Redesigning a minibinder for a gammaproteobacterial FHA domain-containing protein

The target is an FHA domain-containing protein from Gammaproteobacteria, with this sequence: MFTTYTIGRSATMDYVIDHESVSRLHAEATRSSQNRLFIIDCGSSWGTFVWRNEQWQPLQQGYVTQDDLVAFGKQKIPVATLLSFIDRNKAKPEYPPENDAYEPLSVKPRRNATTGEIKKS

The starting binder has 75 residues: SLRREVEAFERAARRNGFEPVESRLVVRPGSVRIEVMTRDGDILSIIVTKDSATAASPPGYEEQAERLKRDFLAQ

Predicted structure:
């Protein structure tokens, strides 16, 4: 169900954007519906943006629709283009089952170590 | 341990009217992201860093997303 497509400059990405302003692993996109993607910026150097209200707005994570324009770094890509790419690659297997190999760091506890609380918002 | 965090997010999601059917966790340098797909095919997400937590919800569920974040962090 979680079919996620990688976006970035590296040739190993699912959607490759070969431009110096695009990070090697820049963003990930997950199909939410026929016309909607959920996009997450993966800590890119130049950022990910969506064109809304006549300005580029930072996009850390969020939904975009087929009528939206997004930018990965300085590269502007219509969401409809991403959706068309995904439609051609619908059968792409998602990542293997979640595995602890992605658990690289001392993940900060949801709470501090003694009281069990991360400082909440 | 990471499984506990995913389960906590799933519990917070159920408490706030969402029905998780699949979840995953992605760990990056300096952040942890938990994503849940709901029975309706929507995605809930929370990204936790050292200093912050940011949740995303489907359009129209912004109040539930804030409660979801609060309930998750309270666990």
């Amino acid at each position: 169900m979680f079919t996620t497509y990688t976006i970035g400059r590296s040739a190993t990405m699912d959607y490759v954007i070969d431009h110096e302003s695009v990070s090697r692993l820049h963003a990930e996109a997950t199909r939410s519906s026929q016309n909607r993607l959920f996009i997450i910026d993966c800590g890119s150097s130049w950022g990910t943006f969506v064109w809304r209200n006549e300005q580029w707005q930072p996009l850390q994570q969020g939904y975009v629709t087929q009528d939206d324009l997004v930018a990965f770094g300085k590269q502007k890509i219509p969401v409809a283009t991403l959706l068309s790419f995904i439609d051609r690659n619908k059968a792409k297997p998602e990542y293997p089952p979640e595995n602890d190999a992605y658990e690289p760091l001392s993940v900060k506890p949801r709470r501090n170590a003694t009281t069990g609380e991360i400082k909440k918002s | 341990s990471l499984r506990r965090e995913v389960e906590a997010f799933e519990r917070a999601a159920r408490r706030n009217g969402f029905e998780p059917v699949e979840s995953r966790l992605v760990v990056r340098p300096g952040s942890v992201r938990i994503e849940v797909m709901t029975r309706d095919g929507d995605i809930l997400s929370i990204i936790v860093t050292k200093d912050s937590a940011t949740a995303a919800s489907p359009p129209g569920y912004e109040e539930q997303a804030e409660r979801l974040k609060r309930d998750f962090l309270a666990q």

All structures and binding effects described here are computed predictions, not measurements.

The starting design is the first reference, and the opening step applies L2R+V27Y+P58M. Binder residues L2, in the first helix, and V27, in the first strand, make no lasting target contact, while loop residue P58 grazes the target's Y63. What is this likely to do to binding? Likely diminish it. The variant cannot be placed reliably on the target, and no single replacement can be blamed.

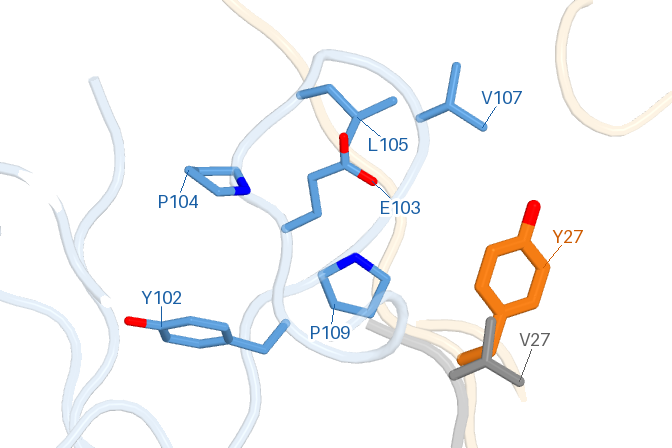
V27Y is shown with target residues Y102, P104, L105 and V107, with the old side chain gray, the new one orange and the target's residues blue. Dashes in these pictures mark polar contacts in a single prediction; a bond that most other predictions lack is treated as absent in the text.

R24Q removes a charge from the first strand, where R24 lies against the target's F2 and hydrogen-bonds to its T4. Would you agree or disagree that this makes a better binder? Disagree; predicted binding is about equal. The binder shifts, and Q24 keeps the F2 contact without the bond to T4, which suggests that this bond is dispensable.

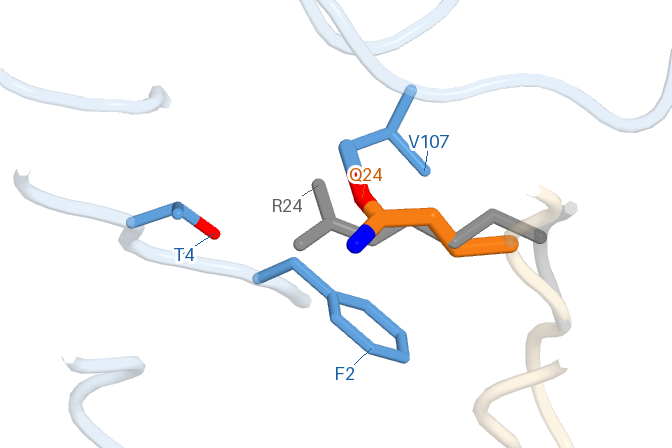
R24Q is shown with target residues F2, T4 and V107, the old binder overlaid on the new pose.

In L25H+E35H+K69L, only E35, on the second strand, has regular target partners, F2 and I40. L25 belongs to the first strand and K69 to the second helix. Is it correct to say that this variant outperforms the reference? No, it is predicted to underperform. No dependable bound arrangement emerges. Histidine may fit poorly beside F2 and I40, but the other replacements could equally have disturbed the binder's fold.

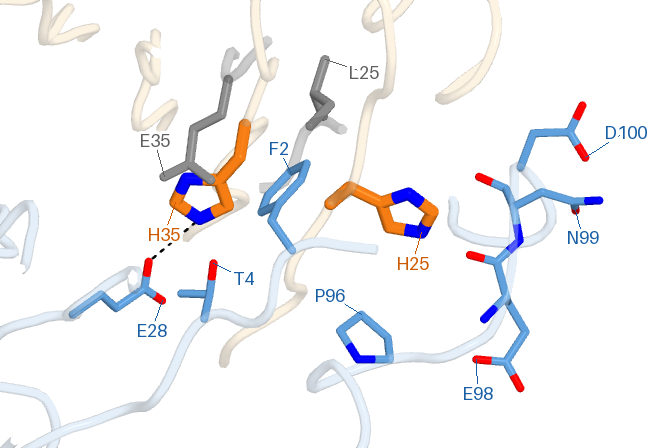
E35H and L25H are shown with target residues including F2, T4 and E28.

K50R exchanges one positive side chain for another at a binder loop position with no persistent target contact. Is binding preserved? Yes, the prediction is essentially unchanged. The pose moves, but R50 finds no partner either, as seems reasonable for a conservative change outside the interface.

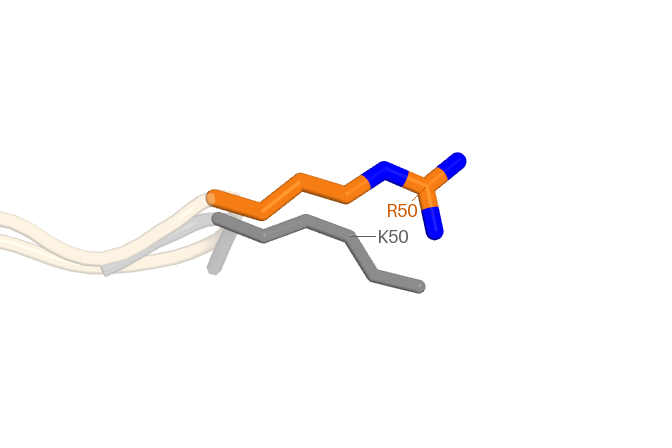
K50R is shown with the old binder overlaid on the new pose and no target residue close enough to draw.

K50N replaces the same unengaged lysine with a shorter, neutral amide. What verdict would you give it? Neutral; computed binding is flat. N50 stays free of lasting contacts, although a shift brings the binder's R24 against the target's Y95. The charge at position 50 appears to matter little.

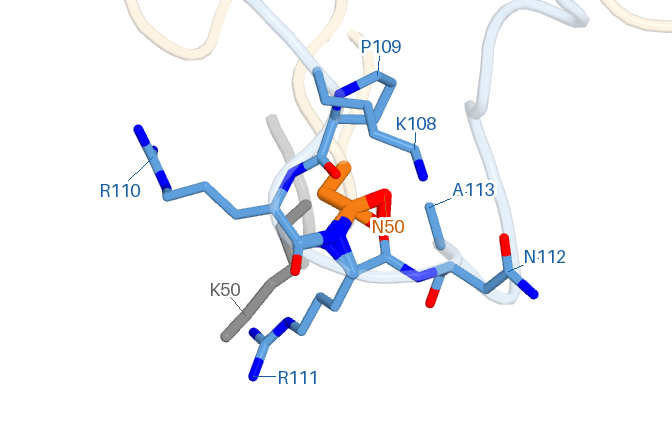
K50N is shown with target residues K108 through A113.

M37F puts an aromatic ring on the second strand, where M37 rests against the target's M1 and F2. Would you expect a better or a worse binder? A worse one, by prediction, and its position on the target becomes uncertain. A flexible methionine can probably mould itself around F2 in a way that a broad, rigid ring cannot, even though both are hydrophobic.

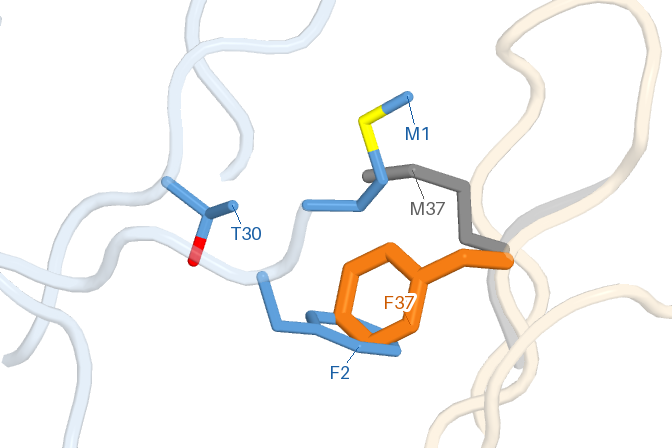
M37F is shown with target residues M1, F2 and T30, the variant overlaid on the earlier pose.

L2I moves the branch point of a first-helix side chain that has no regular target partner. What is it likely to do to binding? Likely nothing. In an altered pose I2 just brushes the target's S106, apparently too lightly to count.

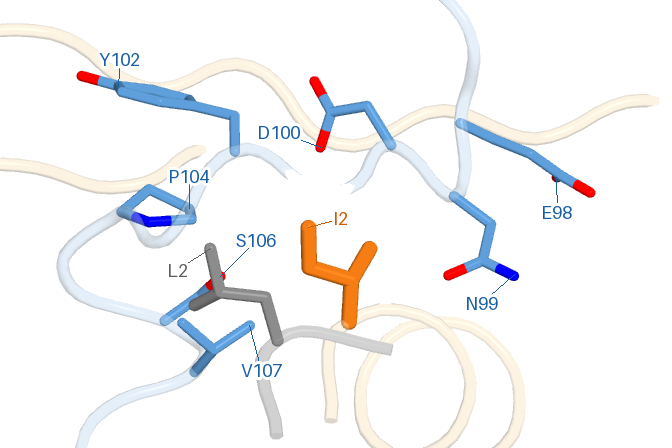
L2I is shown with target residues including Y102, P104, S106 and V107.

V32L enlarges a second-strand residue that does not consistently touch the target. Suppose someone says it binds better than the reference: do you agree? Disagree; the two are modelled as about equal. The binder repositions, but L32 remains unengaged, so the extra carbon seems tolerated without being useful.

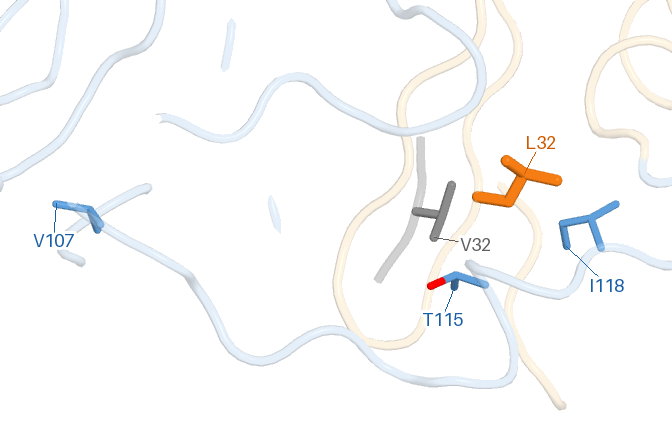
V32L is shown with target residues V107, T115 and I118.

S57A takes the hydroxyl off a binder loop residue that skims the target's Y63. Is it correct to say that this variant outperforms the reference? Yes, it is predicted to bind better, and it becomes the new reference. A57 still only skims Y63, while the pose shifts and the binder's I43 loses touch with the target's F2. These contacts do not explain the gain; an effect on the loop's shape is one possibility.

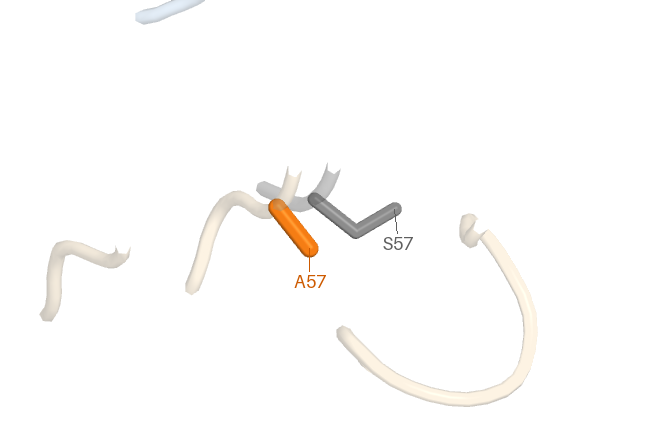
S57A is shown with no target residue near enough to draw.

With S57A carried forward, the next step is E22V+R33K+S45P. E22, on the first strand, hydrogen-bonds to the backbone of the target's M1, touches its F2 and lies near its similarly charged E94. R33, on the second, forms a salt bridge with target E28 and leans on I40. S45, on the third, meets target F38 and hydrogen-bonds to Q61. Is binding preserved? No, it is predicted to fall sharply, and no credible complex results. Proline is a plausible culprit, since it lacks the backbone NH used in strand pairing, but this step cannot separate the three replacements.

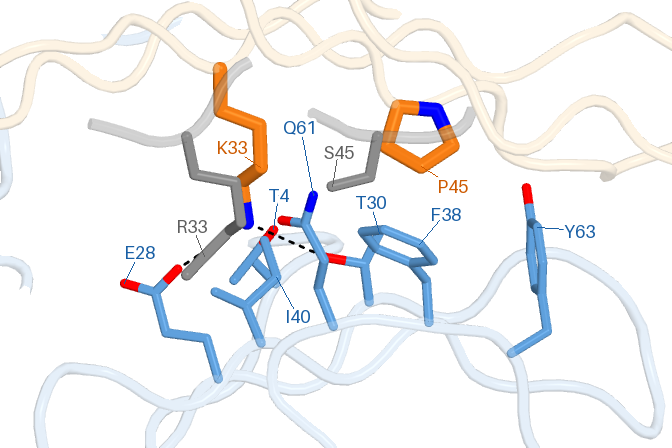
R33K and S45P are shown with target residues including E28, F38, I40 and Q61.

A56H places an imidazole ring on the fourth strand, where alanine's methyl group sits against the target's F38 and Q61. What is your verdict? Strongly unfavourable; expected binding goes far down. The binder has no well-defined placement. The likely reason is space, as a strand close enough to make contact through a methyl group has little room for a ring.

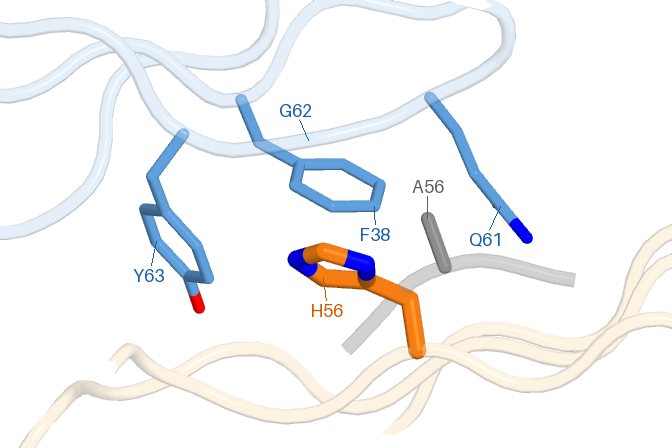
A56H is shown with target residues F38, Q61, G62 and Y63.

R33Q shortens and neutralizes the second-strand arginine that pairs with the target's E28 and lies on its I40. Does that make a better or a worse binder? A better one, according to the prediction, and R33Q joins S57A in the reference. The pose adjusts, and Q33 keeps the I40 contact while giving up the salt bridge. Exposed ion pairs often contribute little, and a smaller, uncharged side chain may sit more comfortably beside hydrophobic I40.

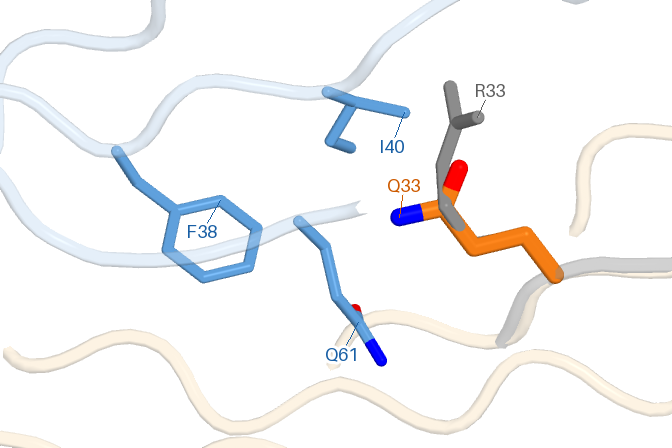
R33Q is shown with target residues F38, I40 and Q61, the old binder overlaid on the new pose.

R24W returns to the first strand, where R24 still touches the target's F2 and hydrogen-bonds to its T4. What is tryptophan likely to do to binding? Likely diminish it. In a changed pose, W24 loses the T4 bond but contacts target F2, K108 and P109, and the binder's I47 reaches target I40. Glutamine lost the same bond at no evident cost, so the ring's bulk or the repositioning is the likelier problem. Added contacts need not mean a better fit.

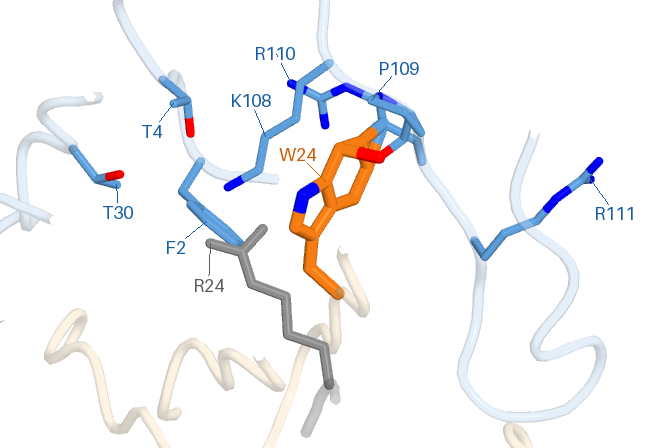
R24W is shown with target residues including F2, T4, K108 and P109.

E22A+R24K+I43V trims three side chains. On the first strand, E22 touches the target's M1 and F2 and bonds to the M1 backbone, while R24 engages its F2 and T4. On the third, I43 rests on target T30 and F38 and makes a backbone hydrogen bond to Y63. Would you agree or disagree that the variant beats the reference? Agree; it is predicted to bind better, and all three replacements are carried forward.

A22 retains F2, V43 keeps the contacts of I43, and K24 holds F2 and T4 while adding a salt bridge to the target's E28. As the pose shifts, the backbone of binder G41 gains hydrogen bonds to target S32 and S33. Meanwhile, binder M37 leaves target M1, and binder E35 comes near the like-charged E28. Smaller side chains may let the sheet settle more snugly, with lysine offsetting the neighbouring acids, but the credit belongs to the set.

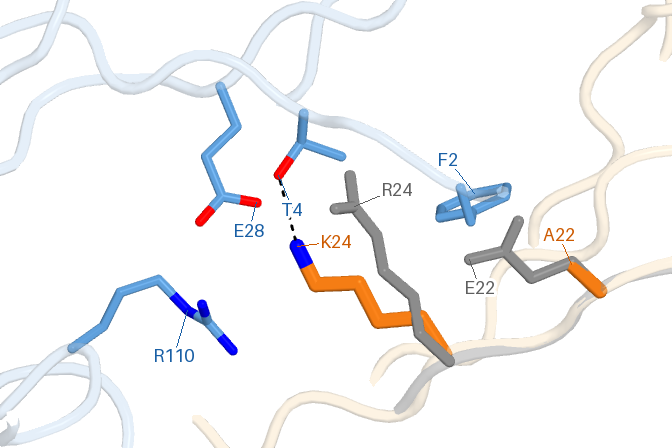
R24K and E22A are shown with target residues F2, T4, E28 and R110, the old binder overlaid on the new pose.

S23F adds a large hydrophobic group at a first-strand position where serine has no stable target contact. Is it correct to say that it outperforms the reference? No, computed performance is on par. In the shifted complex, F23 lies against target T114, T115, G116 and I118 and pairs its backbone with G116. Binder E10 and V21 also engage I118, and K24 meets T115. This stretch near the target's C-terminus may be flexible, so the cost of holding it still could cancel the benefit.

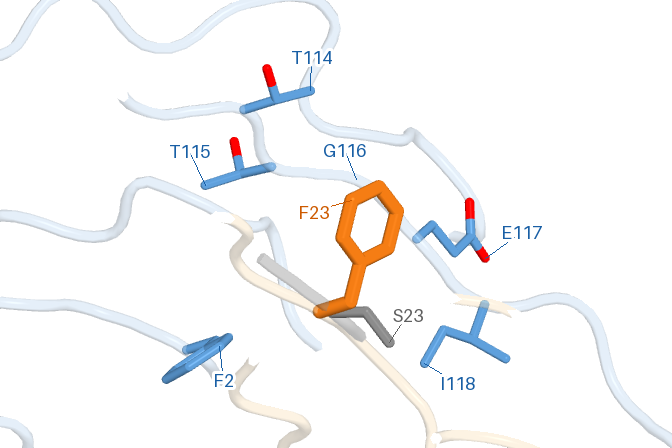
S23F is shown with target residues F2 and T114 through I118, the old binder overlaid on the new pose.

Q33I offers the target's I40 a hydrophobic partner in place of the second-strand glutamine that rests on it. Is binding preserved? No, it is predicted to be greatly reduced. There is no trustworthy complex to inspect, but isoleucine branches next to the backbone and may crowd a spot that accommodates the slimmer stems of glutamine and arginine. Their polar tips may also matter.

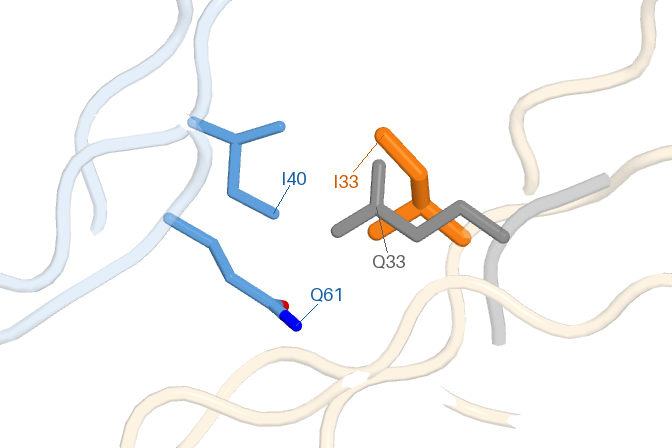
Q33I is shown with target residues I40 and Q61, the variant overlaid on the earlier pose.

R28N shortens a first-strand arginine that began paired with the target's E28 and now lies against its C42. What verdict does it deserve? Unfavourable; modelled binding goes down. The binder moves, and N28 hardly reaches C42. Lost length is a reasonable explanation, though the loss of positive charge could contribute.

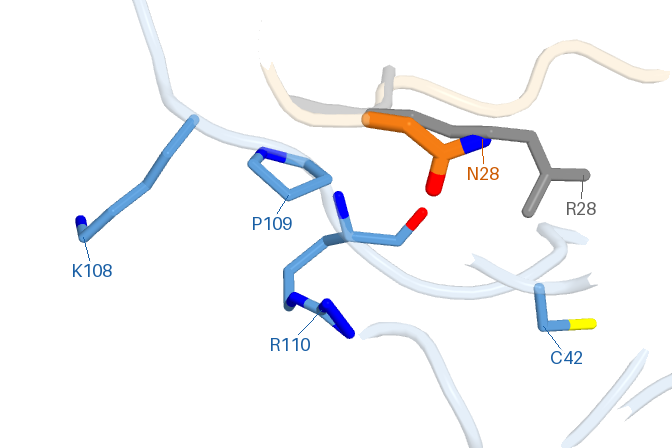
R28N is shown with target residues C42, K108, P109 and R110, the old binder overlaid on the new pose.

D42P alters the third strand, where D42 hydrogen-bonds to the target's S32 and S33, including the S33 backbone, and forms a salt bridge with its R36. Would you judge the result a better or a worse binder? A far worse one in the prediction, with no convincing placement on the target. Proline's side chain can supply none of those polar interactions, and its ring may also distort the backbone between the binder's G41 and V43, both of which bond to the target.

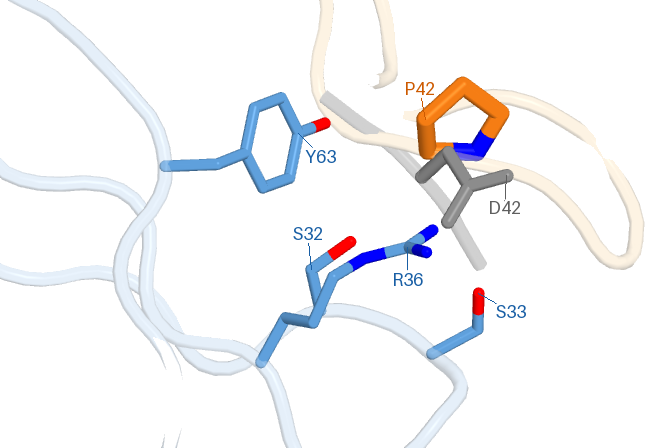
D42P is shown with target residues S32, S33, R36 and Y63, the variant overlaid on the earlier pose.

P29A removes a proline from a binder loop, where it has no sustained target contact. What is that likely to do to binding? Likely nothing. The pose changes, but A29 gains no partner, and the loop seems not to depend on proline's rigidity.

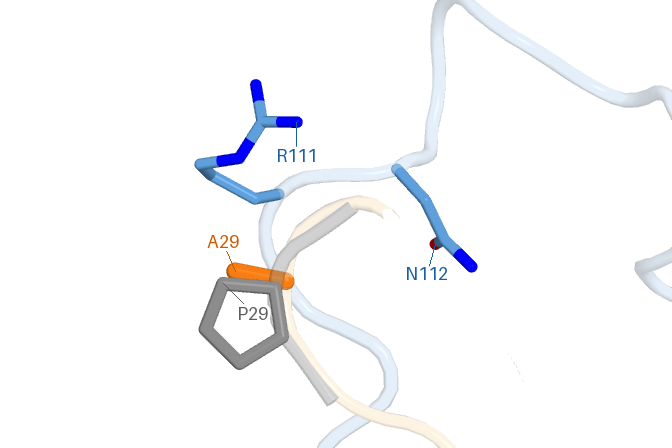
P29A is shown with target residues R111 and N112, the old binder overlaid on the new pose.

The best design overall carries E22A+R24K+R33Q+I43V+S57A. It is predicted to bind far better than the starting design, and its interface is modelled with confidence.

Its sequence is: SLRREVEAFERAARRNGFEPVASKLVVRPGSVQIEVMTRDGDVLSIIVTKDSATAAAPPGYEEQAERLKRDFLAQ

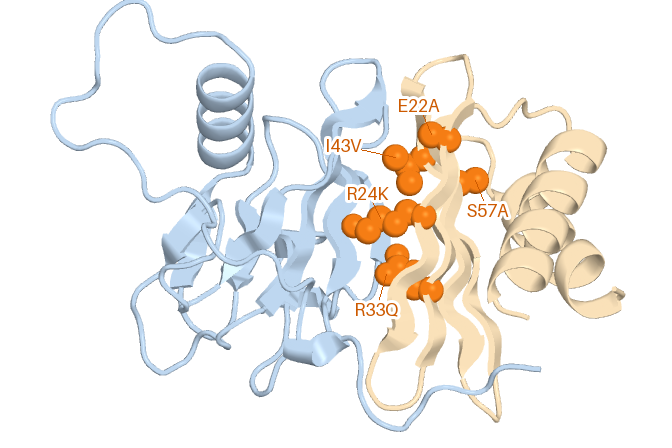
The whole final complex is shown with the target pale blue, the binder pale orange and the side chains that differ from the start as orange spheres.

For this target, the predictions favour a binder sheet that fits closely over F2, F38 and I40. Around the target's F2, that means a small A22, a long, positive K24 that also reaches target T4 and E28, and a flexible M37, with E35 spanning F2 and I40. Against target I40, glutamine is the best residue tried at binder position 33, and beside target C42 the long R28 is preferred to asparagine. Over target F38 and its neighbours T30 and Q61 sit the binder's compact V43, S45 and A56, with I47 and the T54 backbone also holding Q61. Support for A22, K24 and V43 comes only as a group.

At the polar edge, the predictions favour keeping binder G41 and D42 for hydrogen bonds to target S32 and S33 and the salt bridge from D42 to R36. The binder's P58 and P59 cover target Y63, and alanine is preferred to serine just before them at 57. The changes to avoid are bulky rings at binder positions 24, 37 and 56, isoleucine at 33, and proline at 42 and possibly 45. Extra contacts with the target's C-terminal stretch bring no predicted gain, so a close fit on the main patch is the better aim.